The target is a DUF4177 domain-containing protein from Desulfobulbales.

Target sequence: MKIIIGIFQNKEEVTKFHKYRMLDISSLTEVGPFFSKNQALSWMKELHSQIDNSEVAYIPENGDSKLKWYGFTFEE

Starting antibody Fv, with heavy (HC) and light (LC) chains each numbered sequentially: VH: EVQLQQSGAELVRPGASVKLSCTASGFTDTSHSMHWVKQRPEQGLEWIGRISTRTGFTRYAPKFQDKATITADTSSNTAYLQLSSLTSEDTAVYYCTRDDYDDDKLKIYWGQGTTLTVSS VL: DIQMTQTTSSLSASLGDRVTISCRASQDVLILLNWYQQKPDGTVKLLIYYADNLQSGVPSRFSGSGSGTDYSLTISNLEQEDIATYFCQQELSNTETFGGGTKVEIK

Backbone model:
């Protein structure tokens, strides 16, 4: 079982991503809020480091400073 | 004022082991990642691995899994790189690095390097 | 295993030139790409993190750009102190990797 990891600000990002990767929405776990992109990235890198069979697969290229950050995982 | 101080140059014989050190000073927080990087002139920079000083969890590049052991002593703010079964291919400069995360920025610090020479 | 390629190993430019250094990843690194400067004395410092974020204290003549597999470091106005070797690095995977470096010299 492979763990797919990402960060996001808007739930629509996760919806598009899981369809693109053909992931099972029922395996979605959400974490947060984080108050900066760097806090979310720190969580993501720590988790990725701890799970051998995992992939960081989604990071937004841009961010909105007025919005909080979240993490997600899927099982693949 | 913030700095990573690496141990001095080493001259060792093939087949021996060596332990290099990297001491952090001027930091307000000990819960970070410390990394080791190897540099040979013709091989460029090679990432060896890292340790989380909070959890002790380590990761190594596959090339170094049987060569390197990374440890840390949080009481002295020191990370170590042990290299075993030394050969001439281990002759290099070794750097330690430290990743600090604050609210809005990433900071990565580098030590000044330790030269290791493996010679018969 | 993500390979980072800096095709240009060495370049010469005049003071005041705009210099662009390229870095290509073997797969998408999701903007988790850093740029480092190594001075001739061996001193290394971070210039740019996560593709385009300028580190505190780094002159504004340095900038980064790119996404996916293709990234660039630009020095808009080359100065004498910019003589150095520049390395890209990805940190997307748990095995971090560096480009081979691009040495910048004054013509």
């Amino acid at each position: 079982m492979k763990i797919i990891i990402g960060i996001f600000q808007n739930k629509e990002e996760v919806t598009k991503f899981h369809k693109y990767r053909m992931l099972d929405i029922s395996s979605l776990t959400e974490v947060g809020p984080f108050f900066s992109k760097n806090q979310a990235l720190s969580w993501m890198k720590e988790l990725h480091s701890q799970i051998d069979n995992s992939e960081v697969a989604y990071i937004p290229e841009n961010g909105d400073s007025k919005l909080k950050w979240y993490g997600f995982t899927f099982e693949e | 004022e913030v700095q990573l101080q690496q141990s001095g140059a080493e001259l060792v014989r093939p087949g021996a082991s060596v332990k290099l050190s990297c001491t952090a000073s001027g930091f307000t927080d000990t819960s970070h990642s410390m990394h080791w990087v190897k540099q040979r002139p013709e091989q460029g920079l090679e990432w060896i691995g890292r340790i989380s000083t909070r959890t002790g969890f380590t990761r190594y590049a596959p090339k170094f899994q049987d060569k390197a052991t990374i440890t840390a002593d949080t009481s002295s703010n020191t990370a170590y790189l042990q290299l075993s079964s030394l050969t001439s291919e281990d002759t290099a400069v070794y750097y330690c690095t430290r990743d600090d995360y604050d609210d809005d920025k990433l900071k990565i610090y580098w030590g000044q390097g330790t030269t290791l020479t493996v010679s018969s | 295993d993500i390979q980072m390629t800096q095709t240009t190993s060495s370049l010469s430019a005049s003071l005041g030139d705009r210099v662009t250094i390229s870095c290509r990843a073997s797969q998408d690194v999701l903007i988790l790409l850093n740029w480092y400067q190594q001075k001739p004395d061996g001193t290394v410092k971070l210039l740019i993190y996560y593709a385009d974020n300028l580190q505190s204290g780094v002159p504004s003549r340095f900038s980064g750009s790119g996404s996916g597999t293709d990234y660039s470091l630009t020095i808009s106005n080359l100065e004498q102190e910019d003589i150095a070797t520049y390395f890209c690095q990805q940190e997307l995977s748990n095995t971090e990797t560096f480009g081979g470096g691009t040495k910048v010299e004054i013509k």

All structures were predicted, and all effects on binding were computed from them rather than measured.

The first trial, HC p.Asp102Glu + HC p.Asp103Ser + LC p.Leu92Ala, left predicted affinity about level. The pose shifted, and in CDR-H3 the backbone of HC Glu102 hydrogen-bonded to target Ser42, while HC Ser103 lost the backbone bond to target Ser36. The small LC Ala92 gave up the leucine's packing on target Val56. Gains and losses may have cancelled, and the starting design was kept.

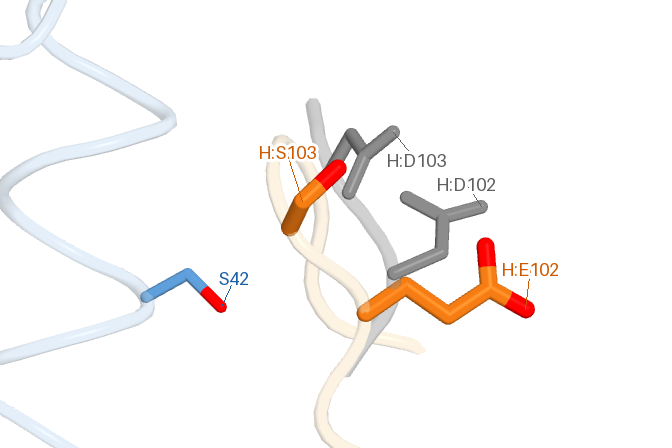
HC p.Asp102Glu and HC p.Asp103Ser near target Ser42, with old side chains gray, new ones orange and target residues blue. Only one of the repeated predictions is pictured each time, with dashes for its possible hydrogen bonds; a bond that most other predictions lack is treated as absent in the text.

HC p.Phe57His + HC p.Asp103Ser underperformed the starting design in silico. In CDR-H2, HC Phe57 had lain against target Ser49 and Gln50, a role that a smaller, more polar ring might fill less well. The variant could not be placed reliably on the target, so this explanation remained tentative.

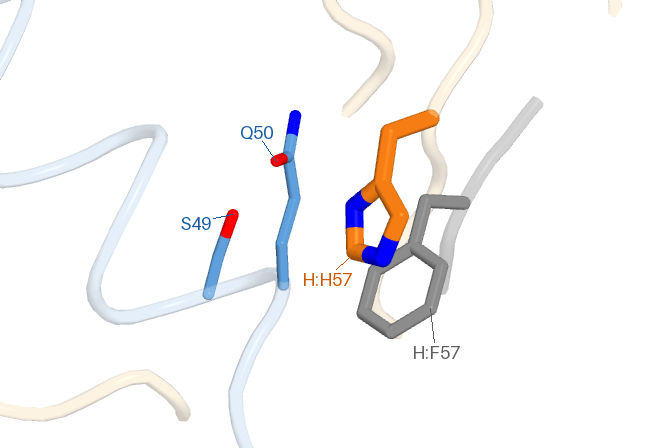
HC p.Phe57His with target Ser49 and Gln50.

With HC p.Lys105Glu + LC p.Asn94Lys, predicted affinity increased. In CDR-L3, LC Asn94 had reached only target His48. The longer lysine still packed there, and it hydrogen-bonded to target His48 and Ser54 and to the backbone of target Ile51, Asp52 and Ser54. Backbone carbonyls are good partners for a lysine's ammonium group. LC Glu96 also gained a salt bridge to target Lys45. HC position 105 only grazed target Asn38 before and after, so the lysine was the likelier contributor. Both swaps were carried forward.

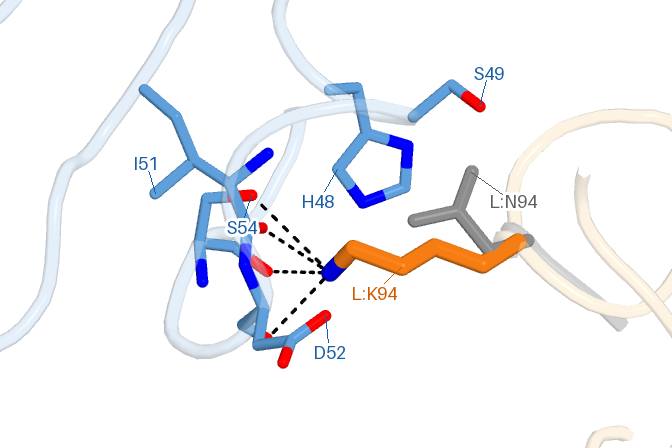
LC p.Asn94Lys with target His48, Ser49, Ile51, Asp52 and Ser54.

The calculation disfavored HC p.Asp102Pro + LC p.Leu30Pro + LC p.Leu92Tyr relative to the best design so far. In CDR-L1, LC Leu30 had covered target Val56, Ala57 and Ile59, whereas proline only brushed Ile59. HC Pro102 made no lasting contact. LC Tyr92 added a hydrogen bond to the backbone of target Val56, which apparently did not offset the lost packing or any strain from the prolines.

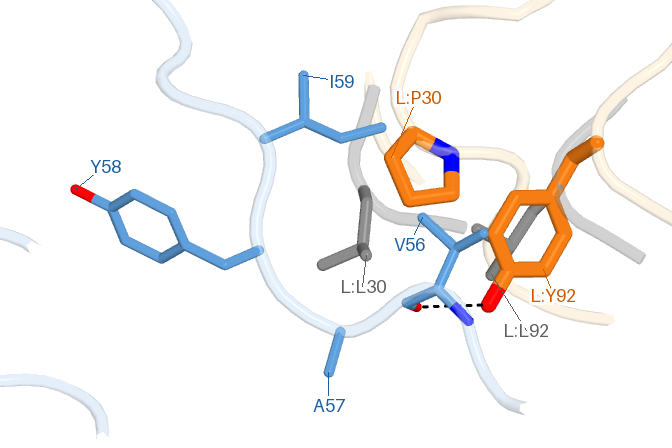
LC p.Leu92Tyr and LC p.Leu30Pro with target Val56, Ala57, Tyr58 and Ile59.

HC p.Tyr101Phe + LC p.Leu92Phe was expected to hurt binding. HC Phe101 rested on target Asn38 and Ser42 as the tyrosine had, and LC Phe92 preserved the packing on target Val56 and the backbone bond to target His48. Only the contact of LC Leu30 with target Ala57 disappeared, too little to explain the result clearly.

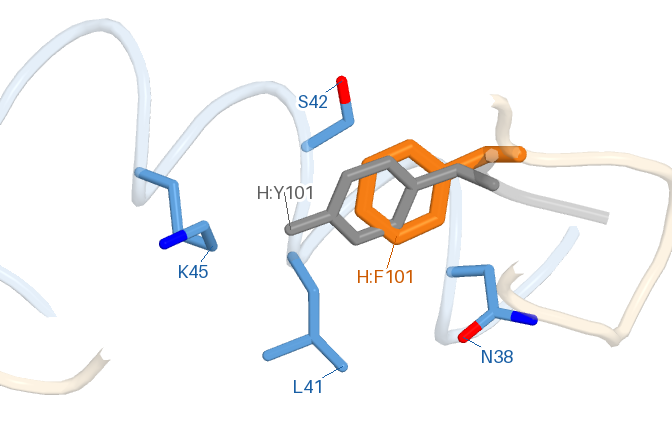
HC p.Tyr101Phe with target Asn38, Leu41, Ser42 and Lys45.

HC p.Phe57Lys + LC p.Leu30Tyr underperformed by a wide margin in silico. The swaps put a flexible, charged chain in place of the ring on target Ser49 and Gln50, and a bulkier residue beside target Val56, Ala57 and Ile59. No dependable binding pose emerged to show which mattered.

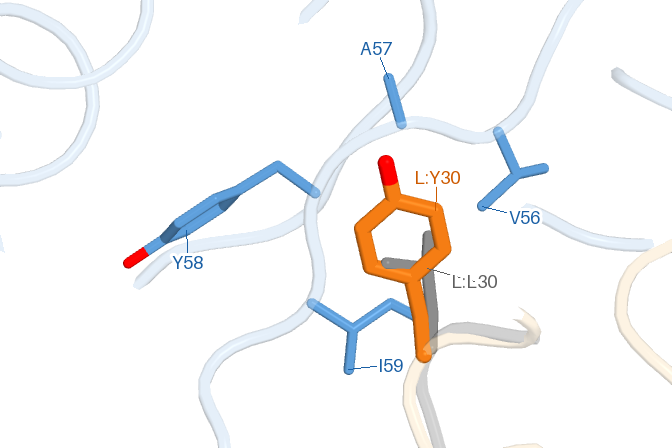
LC p.Leu30Tyr with target Val56, Ala57, Tyr58 and Ile59.

LC p.Leu30Tyr + LC p.Glu91Ile + LC p.Leu92Phe was favored by the calculation. LC Ile91 traded the glutamate's salt bridge and backbone bond to target Lys45 for packing against that residue, whose long hydrocarbon stem can suit a nonpolar neighbor. LC Tyr30 packed only on target Ile59, and LC Phe92 retained the leucine's contacts. LC Ile31, LC Tyr50 and HC Tyr101 gained packing on target Leu41, Asn38 and Glu46, respectively, although HC Ser52 lost a bond to target Glu46 and LC Leu32 left target Ile59. All three swaps were kept. The tyrosine's acceptability here suggested that HC Lys57 had been the previous trial's main problem.

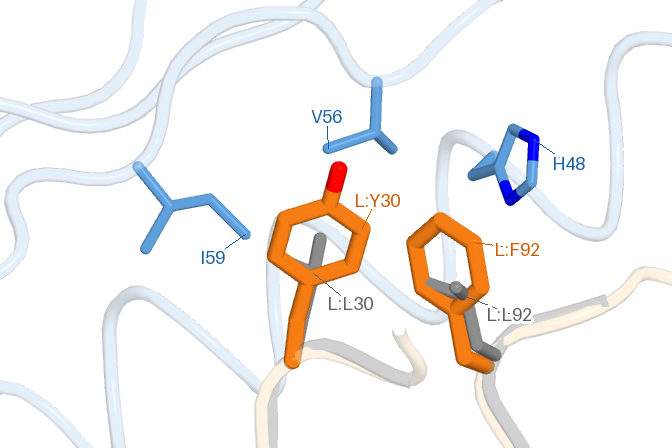
LC p.Leu30Tyr and LC p.Leu92Phe with target His48, Val56 and Ile59.

HC p.Thr58Ile + HC p.Tyr101Phe made no appreciable difference to predicted affinity. HC position 58 stayed out of steady contact. Without the hydroxyl, HC Phe101 lost the hydrogen bond and packing at target Glu46 and lay across target Asn38, Gln39 and Ser42, seemingly an even exchange. Neither swap was adopted.

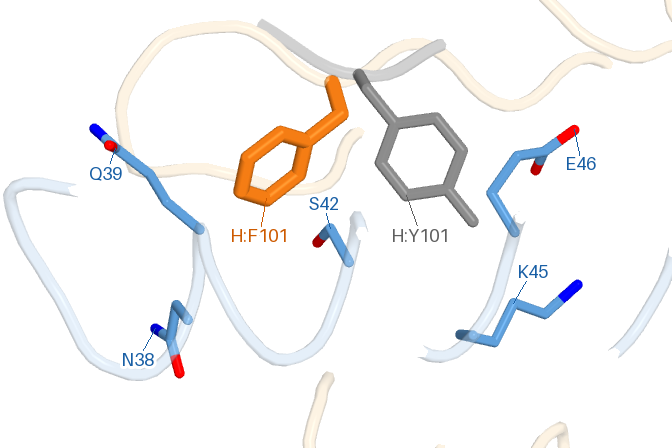
HC p.Tyr101Phe with target Asn38, Gln39, Ser42, Lys45 and Glu46.

Predicted affinity decreased sharply with HC p.Arg59Asn + LC p.Phe92Met. HC Arg59 had formed a salt bridge with target Asp52 and a hydrogen bond to the backbone of target Ser49, and the short, neutral asparagine made neither. LC Met92 scarcely reached target His48 and Val56, and LC Lys94 lost a bond to target Ser54. Weakening neighboring anchors together probably accounted for the size of the drop.

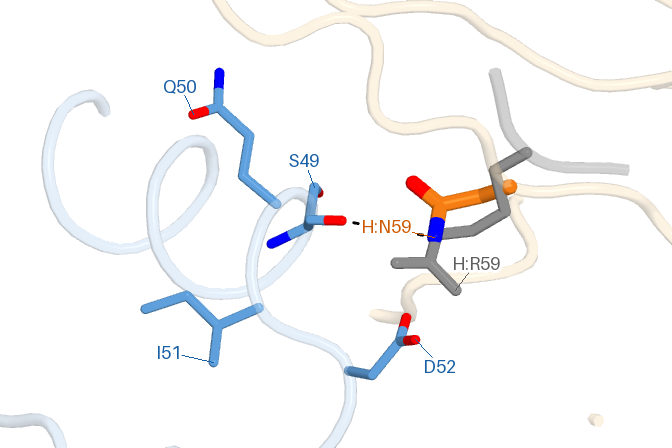
HC p.Arg59Asn with target Ser49, Gln50, Ile51 and Asp52.

HC p.Arg54Ser + HC p.Asp100Glu + HC p.Tyr101Phe + LC p.Leu32Met outperformed the best design so far in silico. LC Leu32 had only skimmed target Leu41 and Met44, but the longer, flexible methionine settled against both and against target Lys45. HC positions 54 and 100 had no stable contact before or after, and HC Phe101 repeated the exchange seen in an earlier, neutral trial. Better nonpolar packing by the methionine was therefore the most plausible cause, though it was not tested alone. All four swaps were retained.

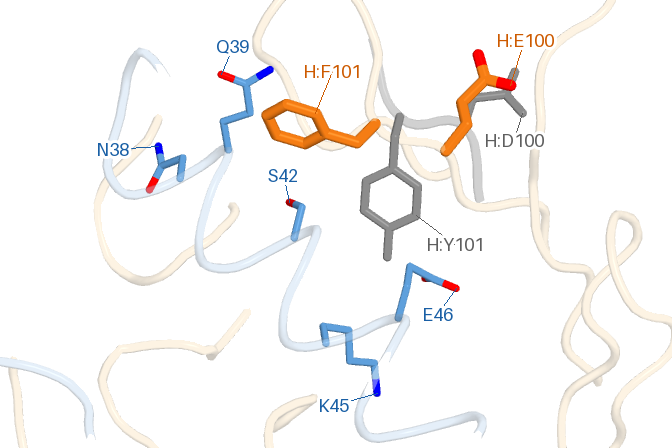
HC p.Tyr101Phe and HC p.Asp100Glu with target Asn38, Gln39, Ser42, Lys45 and Glu46.

The calculation was indifferent to HC p.Thr55Val + LC p.Ile31Val. HC Val55 lost the threonine's faint contact with target Gln50, and the shorter LC Val31 loosened the packing on target Leu41. These contacts appeared to matter little here, and the best design so far stood.

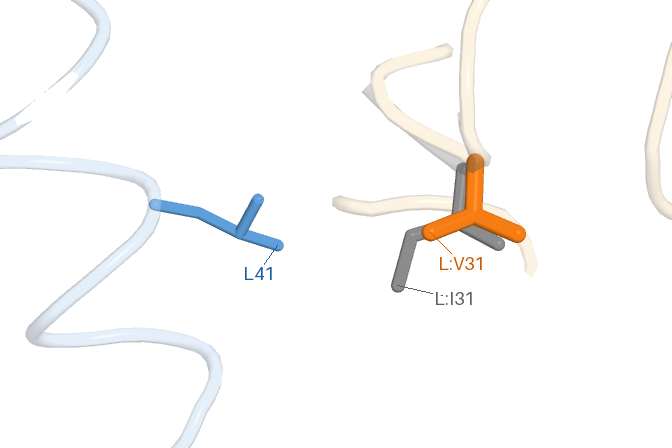
LC p.Ile31Val with target Leu41.

HC p.Asp104Thr + LC p.Tyr50Lys was strongly disfavored by the calculation. HC Asp104 had hydrogen-bonded to target Ser36. In CDR-L2, LC Tyr50 had packed on target Asn38 and Leu41 and bonded to target Ser42, and lysine offers no comparable flat surface. Either loss could have mattered, but the variant's pose was too uncertain to tell.

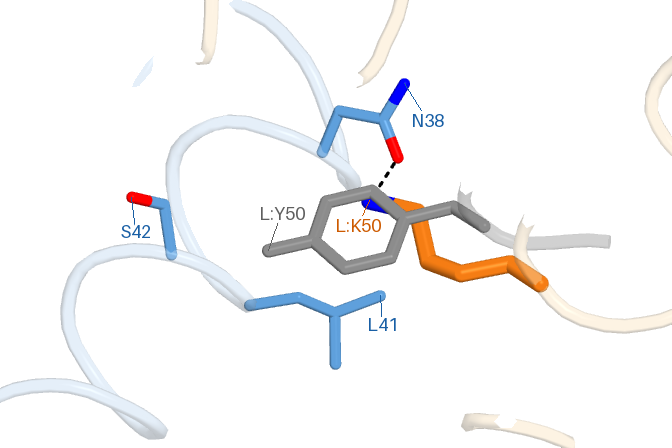
LC p.Tyr50Lys with target Asn38, Leu41 and Ser42.

HC p.Asp99Val + HC p.Asp102Leu was expected to help binding. Neither new CDR-H3 residue held a steady contact with the target. HC Asp99, however, had sat near the like charge of target Glu46, so a neutral valine plausibly relieved repulsion. HC Arg50 gained packing on target Ser49, and the backbone of LC Ser93 bonded to target Lys45. The pair was carried forward.

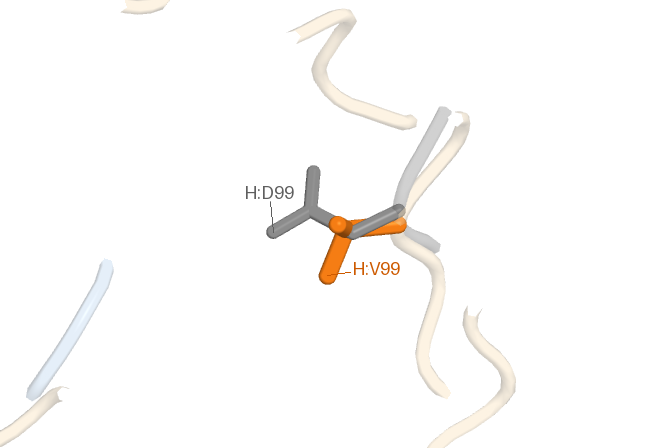
HC p.Asp99Val, with no target residue close enough to be drawn.

HC p.Ser52Thr + HC p.Phe57Tyr + HC p.Leu106Arg + LC p.Tyr30Gln markedly decreased predicted affinity. HC Thr52 added packing on target Gln50, HC Tyr57 added a hydrogen bond to target Asp52, HC Arg106 formed a salt bridge with target Glu46, and LC Gln30 still packed on target Ile59. However, HC Phe101 moved off target Asn38, Gln39 and Ser42 toward Glu46. That displacement may have outweighed the new polar bonds, which must also repay the cost of shedding water.

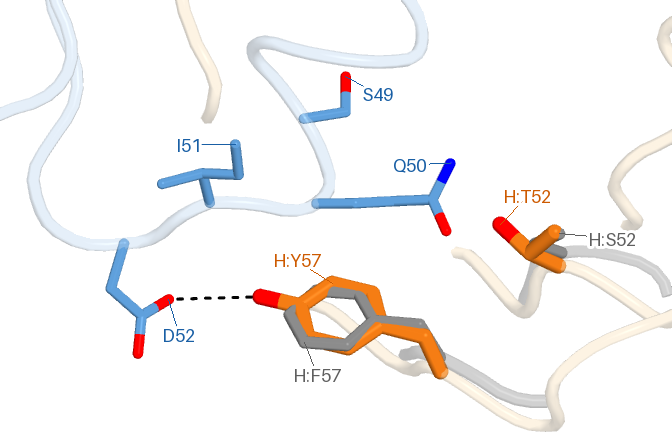
HC p.Phe57Tyr and HC p.Ser52Thr with target Ser49, Gln50, Ile51 and Asp52.

HC p.Thr55Ser + HC p.Phe101Tyr + LC p.Met32Leu + LC p.Phe92Tyr was expected to hurt binding substantially. LC Leu32 kept its contact with target Leu41 but not with Met44 or Lys45, supporting the earlier inference about methionine. HC Ser55 lacked the hydrogen bond that threonine had by then formed with target Gln50, and HC Arg50 lost its packing on target Ser49. Both tyrosines preserved the old contacts, and HC Tyr101 added a bond to the backbone of target Gln39, evidently without compensating.

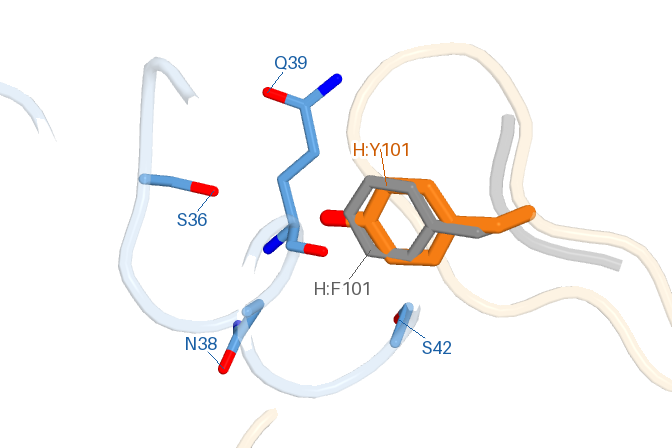
HC p.Phe101Tyr with target Ser36, Asn38, Gln39 and Ser42.

LC p.Tyr50Phe + LC p.Lys94Gly greatly underperformed in silico. LC Phe50 still packed on target Asn38 and Leu41 but could not hydrogen-bond to target Ser42. LC Gly94 lost the lysine's packing on target His48 and its bonds to target Ile51, Asp52 and Ser54. HC Arg50 also lost its salt bridge to target Glu46. Removing the lysine was probably the larger blow, although the swaps were not separated.

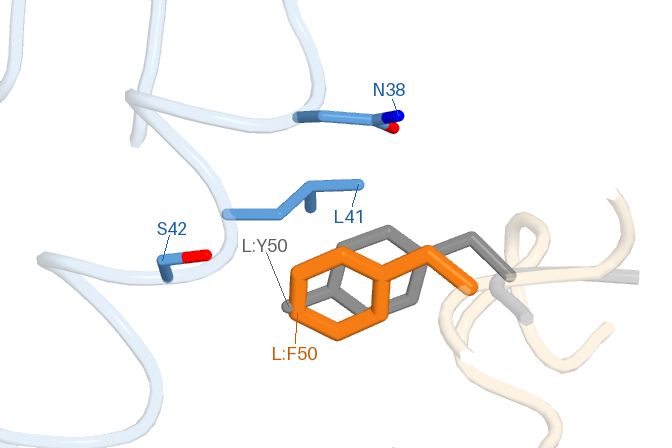
LC p.Tyr50Phe with target Asn38, Leu41 and Ser42.

The best design overall was the one completed by HC p.Asp99Val + HC p.Asp102Leu. It far outperformed the starting design in silico, with a confidently predicted interface.

Final sequence: VH: EVQLQQSGAELVRPGASVKLSCTASGFTDTSHSMHWVKQRPEQGLEWIGRISTSTGFTRYAPKFQDKATITADTSSNTAYLQLSSLTSEDTAVYYCTRVEFLDDELKIYWGQGTTLTVSS VL: DIQMTQTTSSLSASLGDRVTISCRASQDVYIMLNWYQQKPDGTVKLLIYYADNLQSGVPSRFSGSGSGTDYSLTISNLEQEDIATYFCQQIFSKTETFGGGTKVEIK

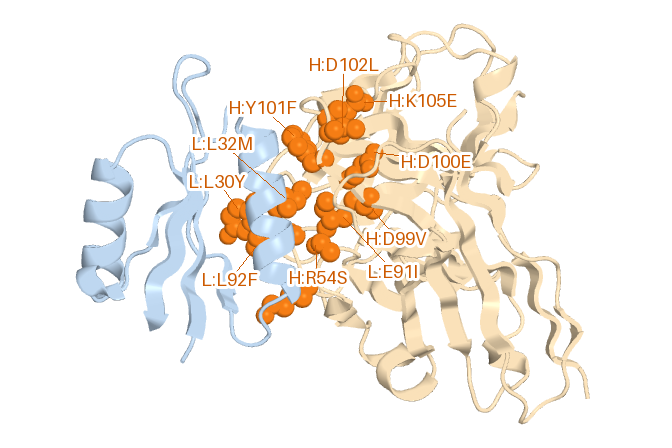
The final complex, with the target pale blue, the binder pale orange and side chains that differ from the start as orange spheres.

The predictions favored nonpolar cover along the target's helix: HC Phe101 on Asn38, Gln39 and Ser42, a long, flexible LC Met32 on Leu41, Met44 and Lys45, and LC Tyr50 on Asn38 and Leu41, with a hydroxyl for Ser42. LC Ile91 was accepted beside target Lys45, whose charge was met by LC Glu96. HC Phe57 covered target Gln50, while LC Phe92 and LC Tyr30 covered target Val56 and Ile59.

Near the end of that helix and beyond it, the predictions favored long, positive side chains: HC Arg50 for target Glu46 and Ser49, HC Arg59 for target Asp52, and LC Lys94 for the backbone of target Ile51, Asp52 and Ser54. Because swaps were always combined, these preferences remained inferences. The calculations argued against an acid at HC position 99 near target Glu46, shortening HC Arg59 or LC Lys94, replacing HC Phe57 or LC Tyr50 with lysine, and adding polar bonds at the expense of established packing.